A nanobody against a phage deoxycytidylate deaminase

The starting design was a 121-residue nanobody seated against helices, strands and loops of a deoxycytidylate deaminase from an unclassified Caudoviricetes phage. All structures and outcomes described here were computed, and none was measured in an experiment.

Target sequence: MLKWRKRFLRLAREVASWSKDPSTKVGCVVVDPKTKKIISLSYNGFPRNHPDDEELYKDRQYKLDNIIHAEMNSVIGNDVNGMDLYVWPFFCCSNCAKHVVQSGIKMVCSSNLTPERWIDDLNKSKSIFETSEVEYIIFKDKFLDMSEDEIEIEVIVDEGYIKPASW

Starting nanobody: QVQLQESGGGLVQAGGSLRLSCAASGTDISNAVAGWYRQAPGKEREFVAAIEFSGYTPYADSVKGRFTISRDNAKNTVYLQMNSLKPEDTAVYYCAVVEPDKTSARSRVYWGQGTQVTVSS

In silico complex, binder last:
């Protein structure tokens, strides 16, 4: 299971590089955990059919007014009920977390590169997921570059809501 | 307008080798994620291998050590070298390319038509 979490987090990192946001590049992958089928690949960017103009991304207020988060881009308009969501470089913000829950995502996985200024909001997101029975796992970013044969047990920074193996 | 043309399939005896090619047009694979999937009769389409533009190459466990994915950006082509073939590798092999959709900040996925690989015992 860990090797697939690494593969999907690496893919989210690849997808993040497609973003034209000069400050924050985020990539998101939604997968079917049973088949490993990719349901969606998205990054943060302007809405559908918006001009893809790099100068508009450099206008900070315009960008803040118009950008869509990668997580939102991944779940809106896709059937993601029961699926897993992978996001890089850091965990969902609390606003996205509510929509991720509502979409039926069952597990959220991310890297741990959350900026210090976002830690309080990250804690809100964890609470939202725990309350709504959404599993989450946050990995050290180094996990993405480790050999699949050398994955250390200490690569998990935080995890929550693990459904009991009662059946 | 994006087109993927697979070639190199065929009939081969167990233990033999084949090299599949996927020539892309209408897209630049140097900034894309590419991969191979396969579908055996009566089975669901399954992941075989992928190559990220960073160079990372994950494989399905059933083919690891026998198959090698690669690409030639100058020829805009993705390859799958298949060695030590087994009857269980018999399937239609599909090329897939995933690129950014700049109009939506999402991905676009393109599929080839597939090429048959048959491994006889």
């Amino acid at each position: 299971m860990l090797k697939w979490r690494k593969r999907f987090l690496r893919l989210a990192r690849e997808v993040a590089s497609w973003s034209k946001d000069p400050s924050t590049k985020v990539g998101c992958v939604v997968v079917d955990p049973k088949t490993k089928k990719i349901i969606s690949l998205s990054y943060n960017g302007f809405p559908r059919n918006h001009p893809d103009d790099e100068e508009l991304y450099k206008d900070r207020q315009y960008k803040l007014d118009n950008i869509i988060h990668a997580e939102m881009n991944s779940v809106i308009g896709n059937d993601v009920n029961g699926m897993d969501l992978y996001v890089w470089p850091f965990f969902c913000c609390s606003n996205c977390a509510k929509h991720v829950v509502q979409s039926g995502i069952k597990m959220v996985c991310s890297s741990n590169l959350t900026p210090e200024r976002w830690i309080d909001d990250l804690n809100k997101s964890k609470s939202i997921f725990e309350t709504s029975e959404v599993e989450y796992i946050i990995f050290k970013d180094k996990f993405l570059d480790m050999s699949e044969d050398e994955i250390e047990i200490e690569v998990i920074v935080d995890e929550g809501y693990i459904k009991p193996a009662s059946w | 307008q994006v087109q993927l043309q697979e070639s190199g399939g065929g009939l081969v005896q167990a233990g033999g080798s084949l090299r599949l090619s996927c020539a892309a047009s209408g897209t630049d694979i140097s900034n894309a994620v590419a991969g191979w999937y396969r579908q055996a009769p009566g089975k669901e389409r399954e992941f075989v291998a992928a190559i990220e533009f960073s160079g990372y190459t994950p494989y399905a466990d059933s083919v690891k050590g026998r198959f090698t994915i690669s690409r030639d950006n100058a020829k805009n082509t993705v390859y799958l070298q298949m060695n030590s073939l087994k009857p269980e590798d018999t399937a239609v092999y599909y090329c897939a390319v995933v690129e950014p959709d700049k109009t939506s900040a999402r991905s676009r996925v393109y599929w080839g038509q597939g090429t048959q690989v048959t491994v006889s015992s």

Residues are numbered sequentially along each chain, not by an antibody scheme. The binder's CDR2 lay along a target helix, with Tyr56 against the target's Arg7 and Arg10, Ser54 hydrogen-bonded to its Glu14, and Phe53 against its Glu14 and Trp18. CDR3 followed a target strand, where the binder's Ala105 and Ser107 made backbone-to-backbone hydrogen bonds with the target's Tyr43 and Leu41, respectively. Each variant was built on the current lead, the best design up to that point, and compared with it.

The first variant brought two swaps to the binder: Asn31→Ser + Val98→Glu. The predicted outcome for binding was a large decline. Asn31 in CDR1 had only grazed the target's Trp18, while Val98 in CDR3 had rested on the target's Leu41. The variant could not be placed reliably, so its new contacts were unknown. Burying a carboxylate against leucine would plausibly be costly, although the two swaps were not separated.

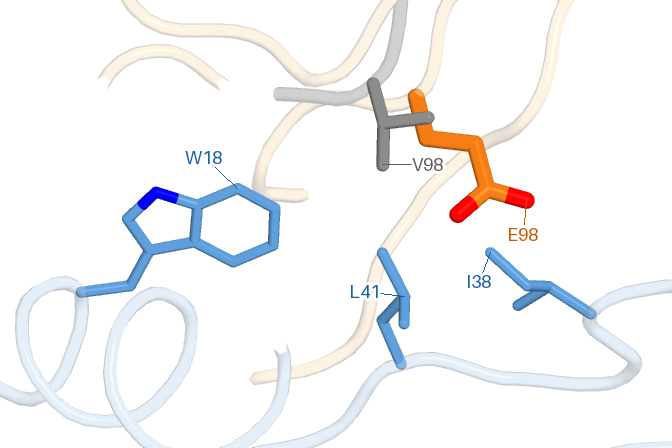
Val98→Glu near the target's Trp18, Ile38 and Leu41, with the old side chain gray, the new one orange and target residues blue, as in all the close-ups. These views use one predicted model apiece and draw its polar contacts as dashes; the text goes by what most predictions agree on, which may be fewer bonds.

The Ala105→Val variant was predicted to bind much less strongly. The binder's alanine had lain against the target's Tyr43 and Gly45 while its backbone paired with Tyr43. No dependable pose emerged with valine. Because valine branches right beside the backbone, it may have crowded that pairing.

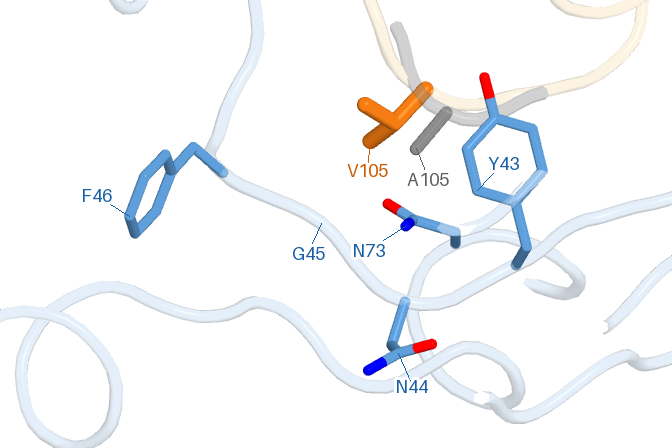
Ala105→Val with the target's Tyr43, Asn44, Gly45, Phe46 and Asn73.

For Ser54→Phe + Ser107→Phe, predicted binding went sharply downward. Both binder serines had made hydrogen bonds, Ser54 to the target's Glu14 and Ser107 to the backbone of its Leu41. Phenylalanine is far bulkier and has no hydroxyl, so either swap might explain why the complex became uncertain.

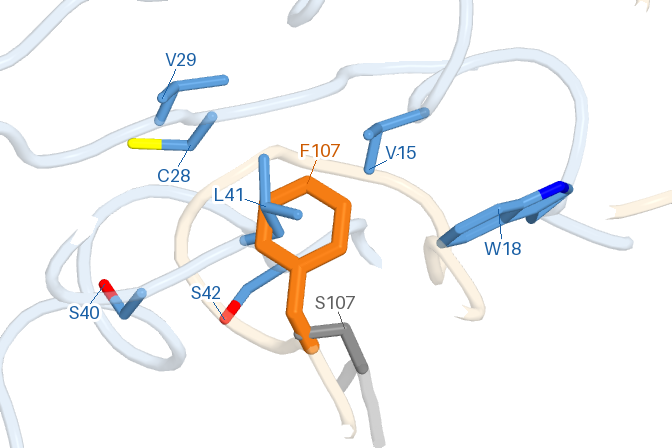
Ser107→Phe, overlaid on the lead's pose, with the target's Val15, Trp18, Ser40, Leu41 and Ser42.

Swapped into the current lead, Asp101→Glu severely impaired predicted binding. This CDR3 aspartate had hardly reached the target's Tyr43, and glutamate kept its charge while adding one methylene. Even so, the variant had no reliable placement, a result the contacts did not explain.

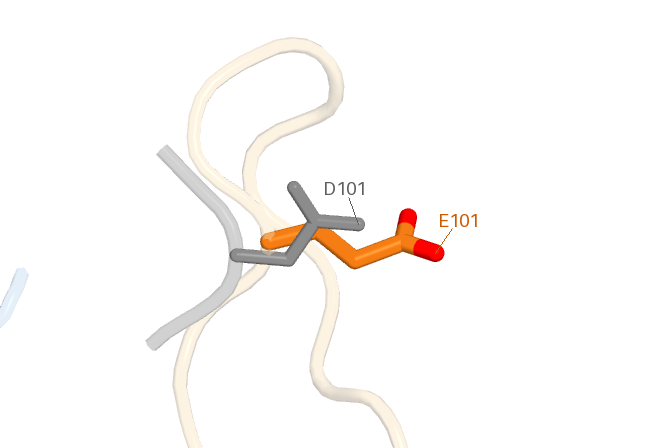
Asp101→Glu, with no target residue near enough to be drawn.

Two neighbors in CDR3 were changed next: Glu99→His + Pro100→Ser. The computed result was a steep decline in binding. The binder's Glu99 had just brushed the target's Trp18, but Pro100 had sat against both Trp18 and Tyr43. Serine offers these rings little nonpolar surface, which could account for the ill-defined pose, though the histidine may have contributed.

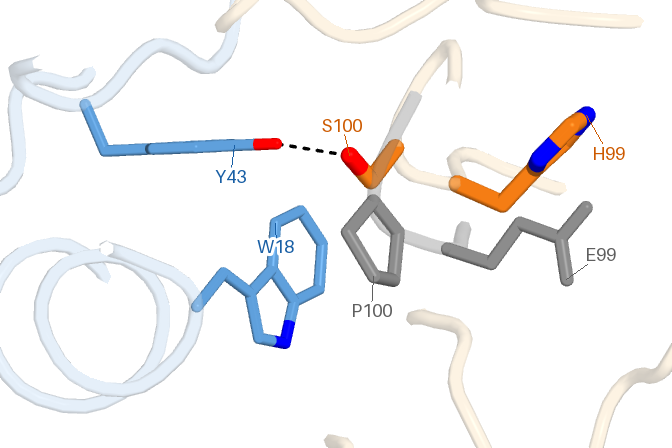
Glu99→His + Pro100→Ser beside the target's Trp18 and Tyr43.

The Asn31→Tyr + Arg106→Lys variant was expected to bind far more weakly. The binder's Arg106 had hydrogen-bonded to the backbone of the target's Asn73 and Ile76, despite the nearby positive charge of the target's Arg48. Lysine keeps the charge but lacks the broad guanidinium group that can span several carbonyls. With no trustworthy pose, that loss could not be distinguished from the effect of a large ring at binder position 31, near the target's Trp18.

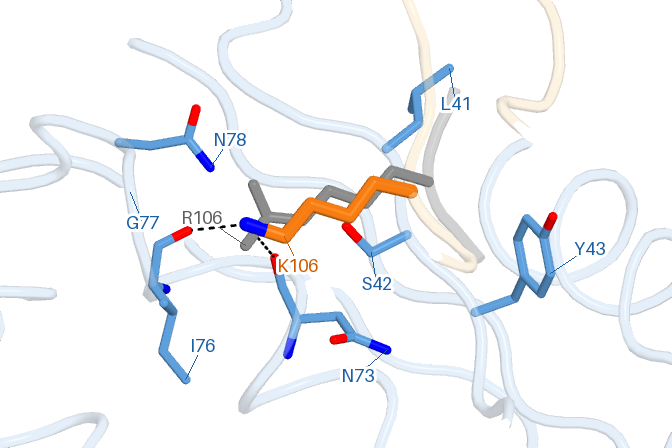
Arg106→Lys with the target's Tyr43, Asn73, Ile76, Gly77 and Asn78.

With Phe53→Tyr + Glu99→Thr + Ser104→His, the direction of predicted binding was strongly downward. The binder's Phe53 had leaned on the target's Glu14 and Trp18, Glu99 had been marginal, and Ser104 had touched the target's Arg48. The pose was left unresolved, and three simultaneous swaps allowed no single cause to be named.

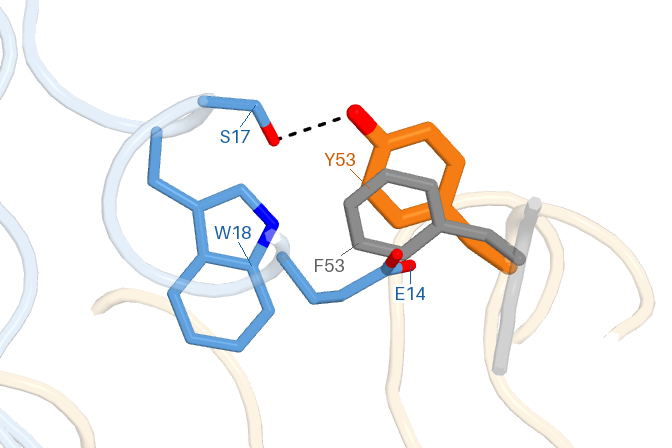
Phe53→Tyr with the target's Glu14, Ser17 and Trp18.

Introduced into the current lead, Tyr56→Ala + Glu99→Tyr + Ser104→Glu greatly weakened modelled binding. The binder's Tyr56 had covered the target's Arg7 and Arg10 and hydrogen-bonded to its Glu148, which a methyl group could hardly replace. Glutamate at binder position 104 might have suited the target's Arg48, but no credible pose showed such a pairing.

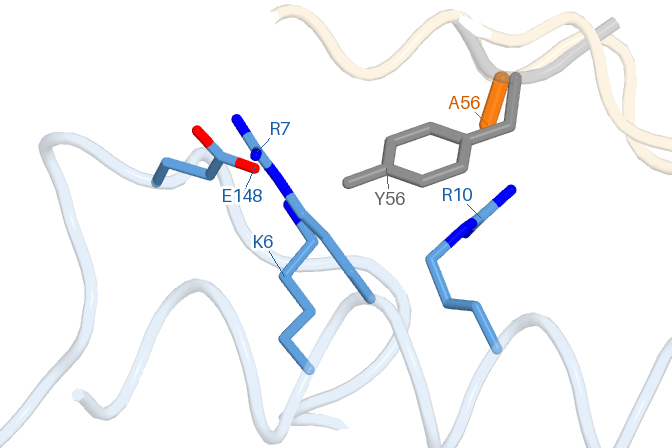
Tyr56→Ala, superimposed on the lead's pose, with the target's Lys6, Arg7, Arg10 and Glu148.

A single change was then made to the binder: Tyr56→Val. The predicted outcome was a large decline, again without a settled pose. This isolated position 56 and suggested that a short hydrophobic side chain could not stand in for tyrosine, whose flat ring suits arginine side chains and whose hydroxyl can reach a carboxylate.

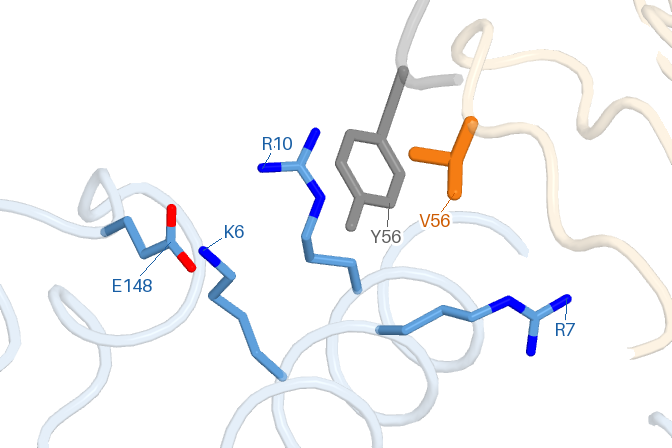
Tyr56→Val with the target's Lys6, Arg7, Arg10 and Glu148.

The Phe53→Pro + Ala105→Leu + Arg106→Trp variant was computed to bind much less strongly, and its position on the target was uncertain. Proline removed the binder's ring beside the target's Trp18, leucine put a branched aliphatic group by the target's Tyr43, and tryptophan replaced the guanidinium near its Asn73 and Ile76. Any of these could have been responsible.

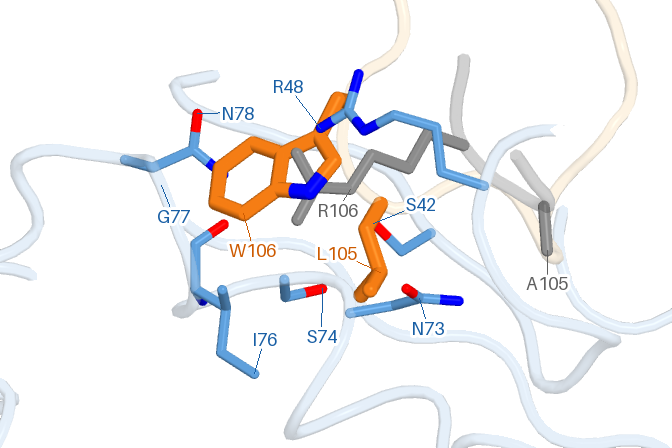
Ala105→Leu + Arg106→Trp, laid over the lead's pose, with the target's Ser42, Arg48, Asn73, Ile76 and Asn78.

For Ala105→His, predicted binding moved upward, and this variant became the current lead. Histidine preserved alanine's backbone pairing with the target's Tyr43 and its contacts with Tyr43 and Gly45, while adding hydrogen bonds to Tyr43 and the backbone of the target's Phe46. The site therefore had room, and the earlier difficulty with valine more likely reflected shape or lack of polarity than size. The loop also adjusted: the binder's Arg106 gained a hydrogen bond to the target's Asn78 and moved clear of its Arg48, while the binder's Thr103 lost a backbone bond to the target's Asn49.

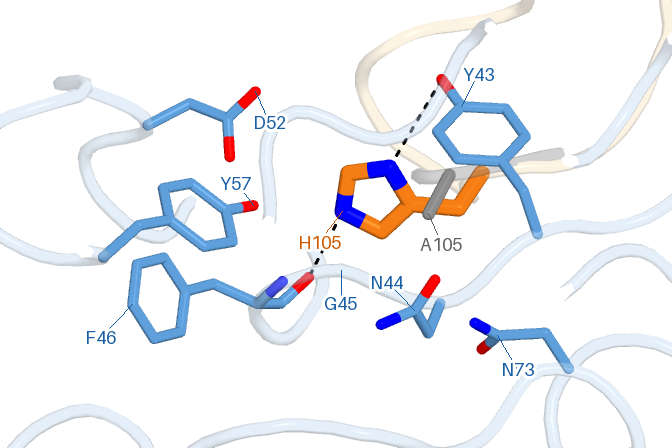
Ala105→His with the target's Tyr43, Gly45, Phe46, Asp52 and Tyr57.

Swapped into this His105 lead, Phe53→Tyr badly impaired predicted binding. The binder's phenylalanine had nestled against the target's Glu14, Ser17 and Trp18, whereas tyrosine gave no convincing pose. Since only a hydroxyl had been added, the ring's tip probably lacked either space or a hydrogen-bonding partner.

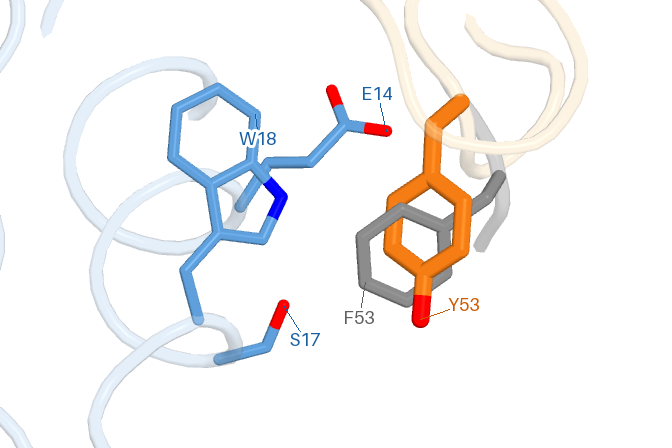
Phe53→Tyr in the His105 background, with the target's Glu14, Ser17 and Trp18.

Three changes were made together: Tyr59→Lys + Pro100→Lys + Thr103→Phe. The modelled outcome was a large decline in binding, although the pose remained interpretable. The binder's Lys59 retained the backbone bond to the target's Arg7, and Lys100 still met the target's Trp18 and Tyr43, but Phe103 only skimmed the target's Arg48, where threonine had rested. The binder's Arg106 lost its bond to the target's Asn78 and again approached Arg48, and its Asn31 lost a backbone bond to the target's Trp18. These losses, or extra positive charge near the target's arginines, may have mattered.

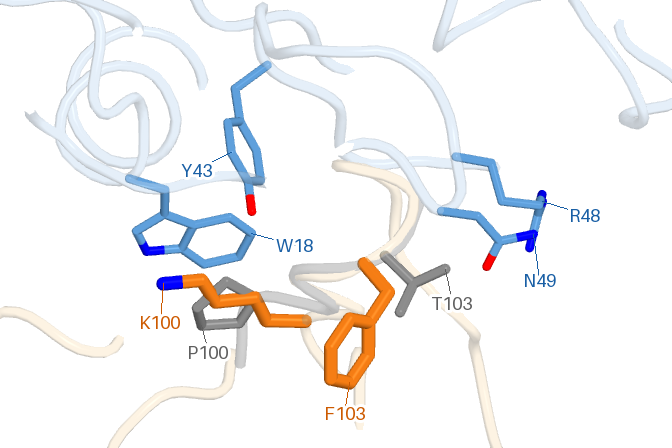
Pro100→Lys + Thr103→Phe with the target's Trp18, Tyr43, Arg48 and Asn49.

The Lys102→Arg + Ser104→Thr variant was predicted to bind more strongly and became the current lead, keeping His105. The binder's Lys102 had scarcely met the target's Tyr43, but arginine hydrogen-bonded to it and to the backbone of the target's Trp18, despite the like charge of its Lys20. Thr104 remained as peripheral as serine had been, and the binder's His105 gained contact with the target's Phe46. The new bonds made arginine the likelier contributor, though neither swap was tested alone.

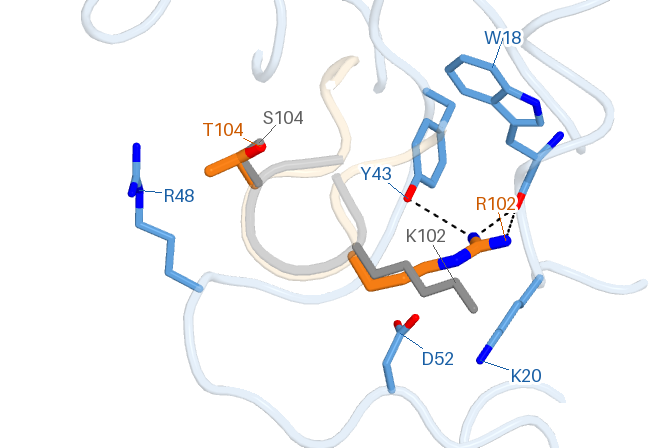
Lys102→Arg + Ser104→Thr with the target's Trp18, Lys20, Tyr43, Arg48 and Asp52.

With Pro100→Leu + Thr103→Arg + Val109→Ile, predicted binding went sharply upward, and all three swaps were carried forward. The binder's Leu100 kept proline's contacts with the target's Trp18 and Tyr43 and extended to its Val15 and Leu41. Ile109 reached the target's Ile39, where valine had made no lasting contact, while Arg103 had less contact with the target's Arg48 than threonine had. The binder's framework residues Tyr37 and Phe47 also met the target's Lys37 and Lys36, though CDR2 gave up some contacts, including that of Tyr56 with the target's Arg10. Fuller hydrophobic packing was a reasonable explanation, but the credit belonged to the set.

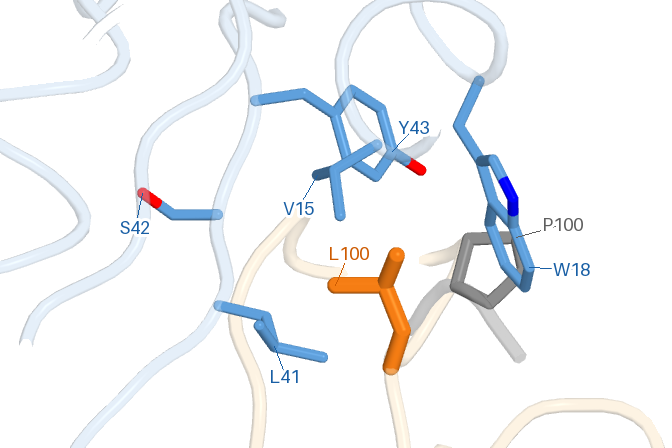
Pro100→Leu with the target's Val15, Trp18, Leu41, Ser42 and Tyr43.

This design was the best overall, with a confidently modelled interface and far better predicted binding than the start. It carried Pro100→Leu + Lys102→Arg + Thr103→Arg + Ser104→Thr + Ala105→His + Val109→Ile, all in CDR3.

Final nanobody: QVQLQESGGGLVQAGGSLRLSCAASGTDISNAVAGWYRQAPGKEREFVAAIEFSGYTPYADSVKGRFTISRDNAKNTVYLQMNSLKPEDTAVYYCAVVELDRRTHRSRIYWGQGTQVTVSS

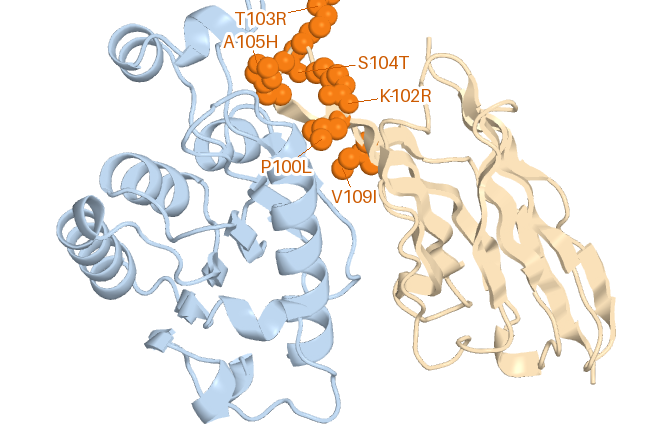
The whole final complex, with the target pale blue, the binder pale orange and the side chains that differ from the start as orange spheres.

For this target, the predictions favored nonpolar cover over the patch formed by its Leu11, Val15, Trp18, Leu41 and Tyr43, supplied by the binder's Phe53, Val98 and Leu100, with Ile109 against the target's Ile39. They favored CDR3 backbone pairing through binder positions 105 and 107, with a small serine at 107 and a flat, polar histidine at 105, which in the final model also hydrogen-bonded to the target's Asp52. Around this core, the preferred binder kept Ser54 for the target's Glu14, Arg106 for the backbone of its Ile76, and Arg102 beside its Trp18, although that arginine's earlier hydrogen bonds did not persist.

The clearest binder swaps to avoid, each unfavorable by itself in the predictions, were tyrosine at 53, valine at 56 or 105, and glutamate at 101. Charge at 98, serine or lysine at 100, bulky rings at 54 or 107, and replacement of Arg106 were also disfavored, but only in combination with other swaps, so those cautions were less certain.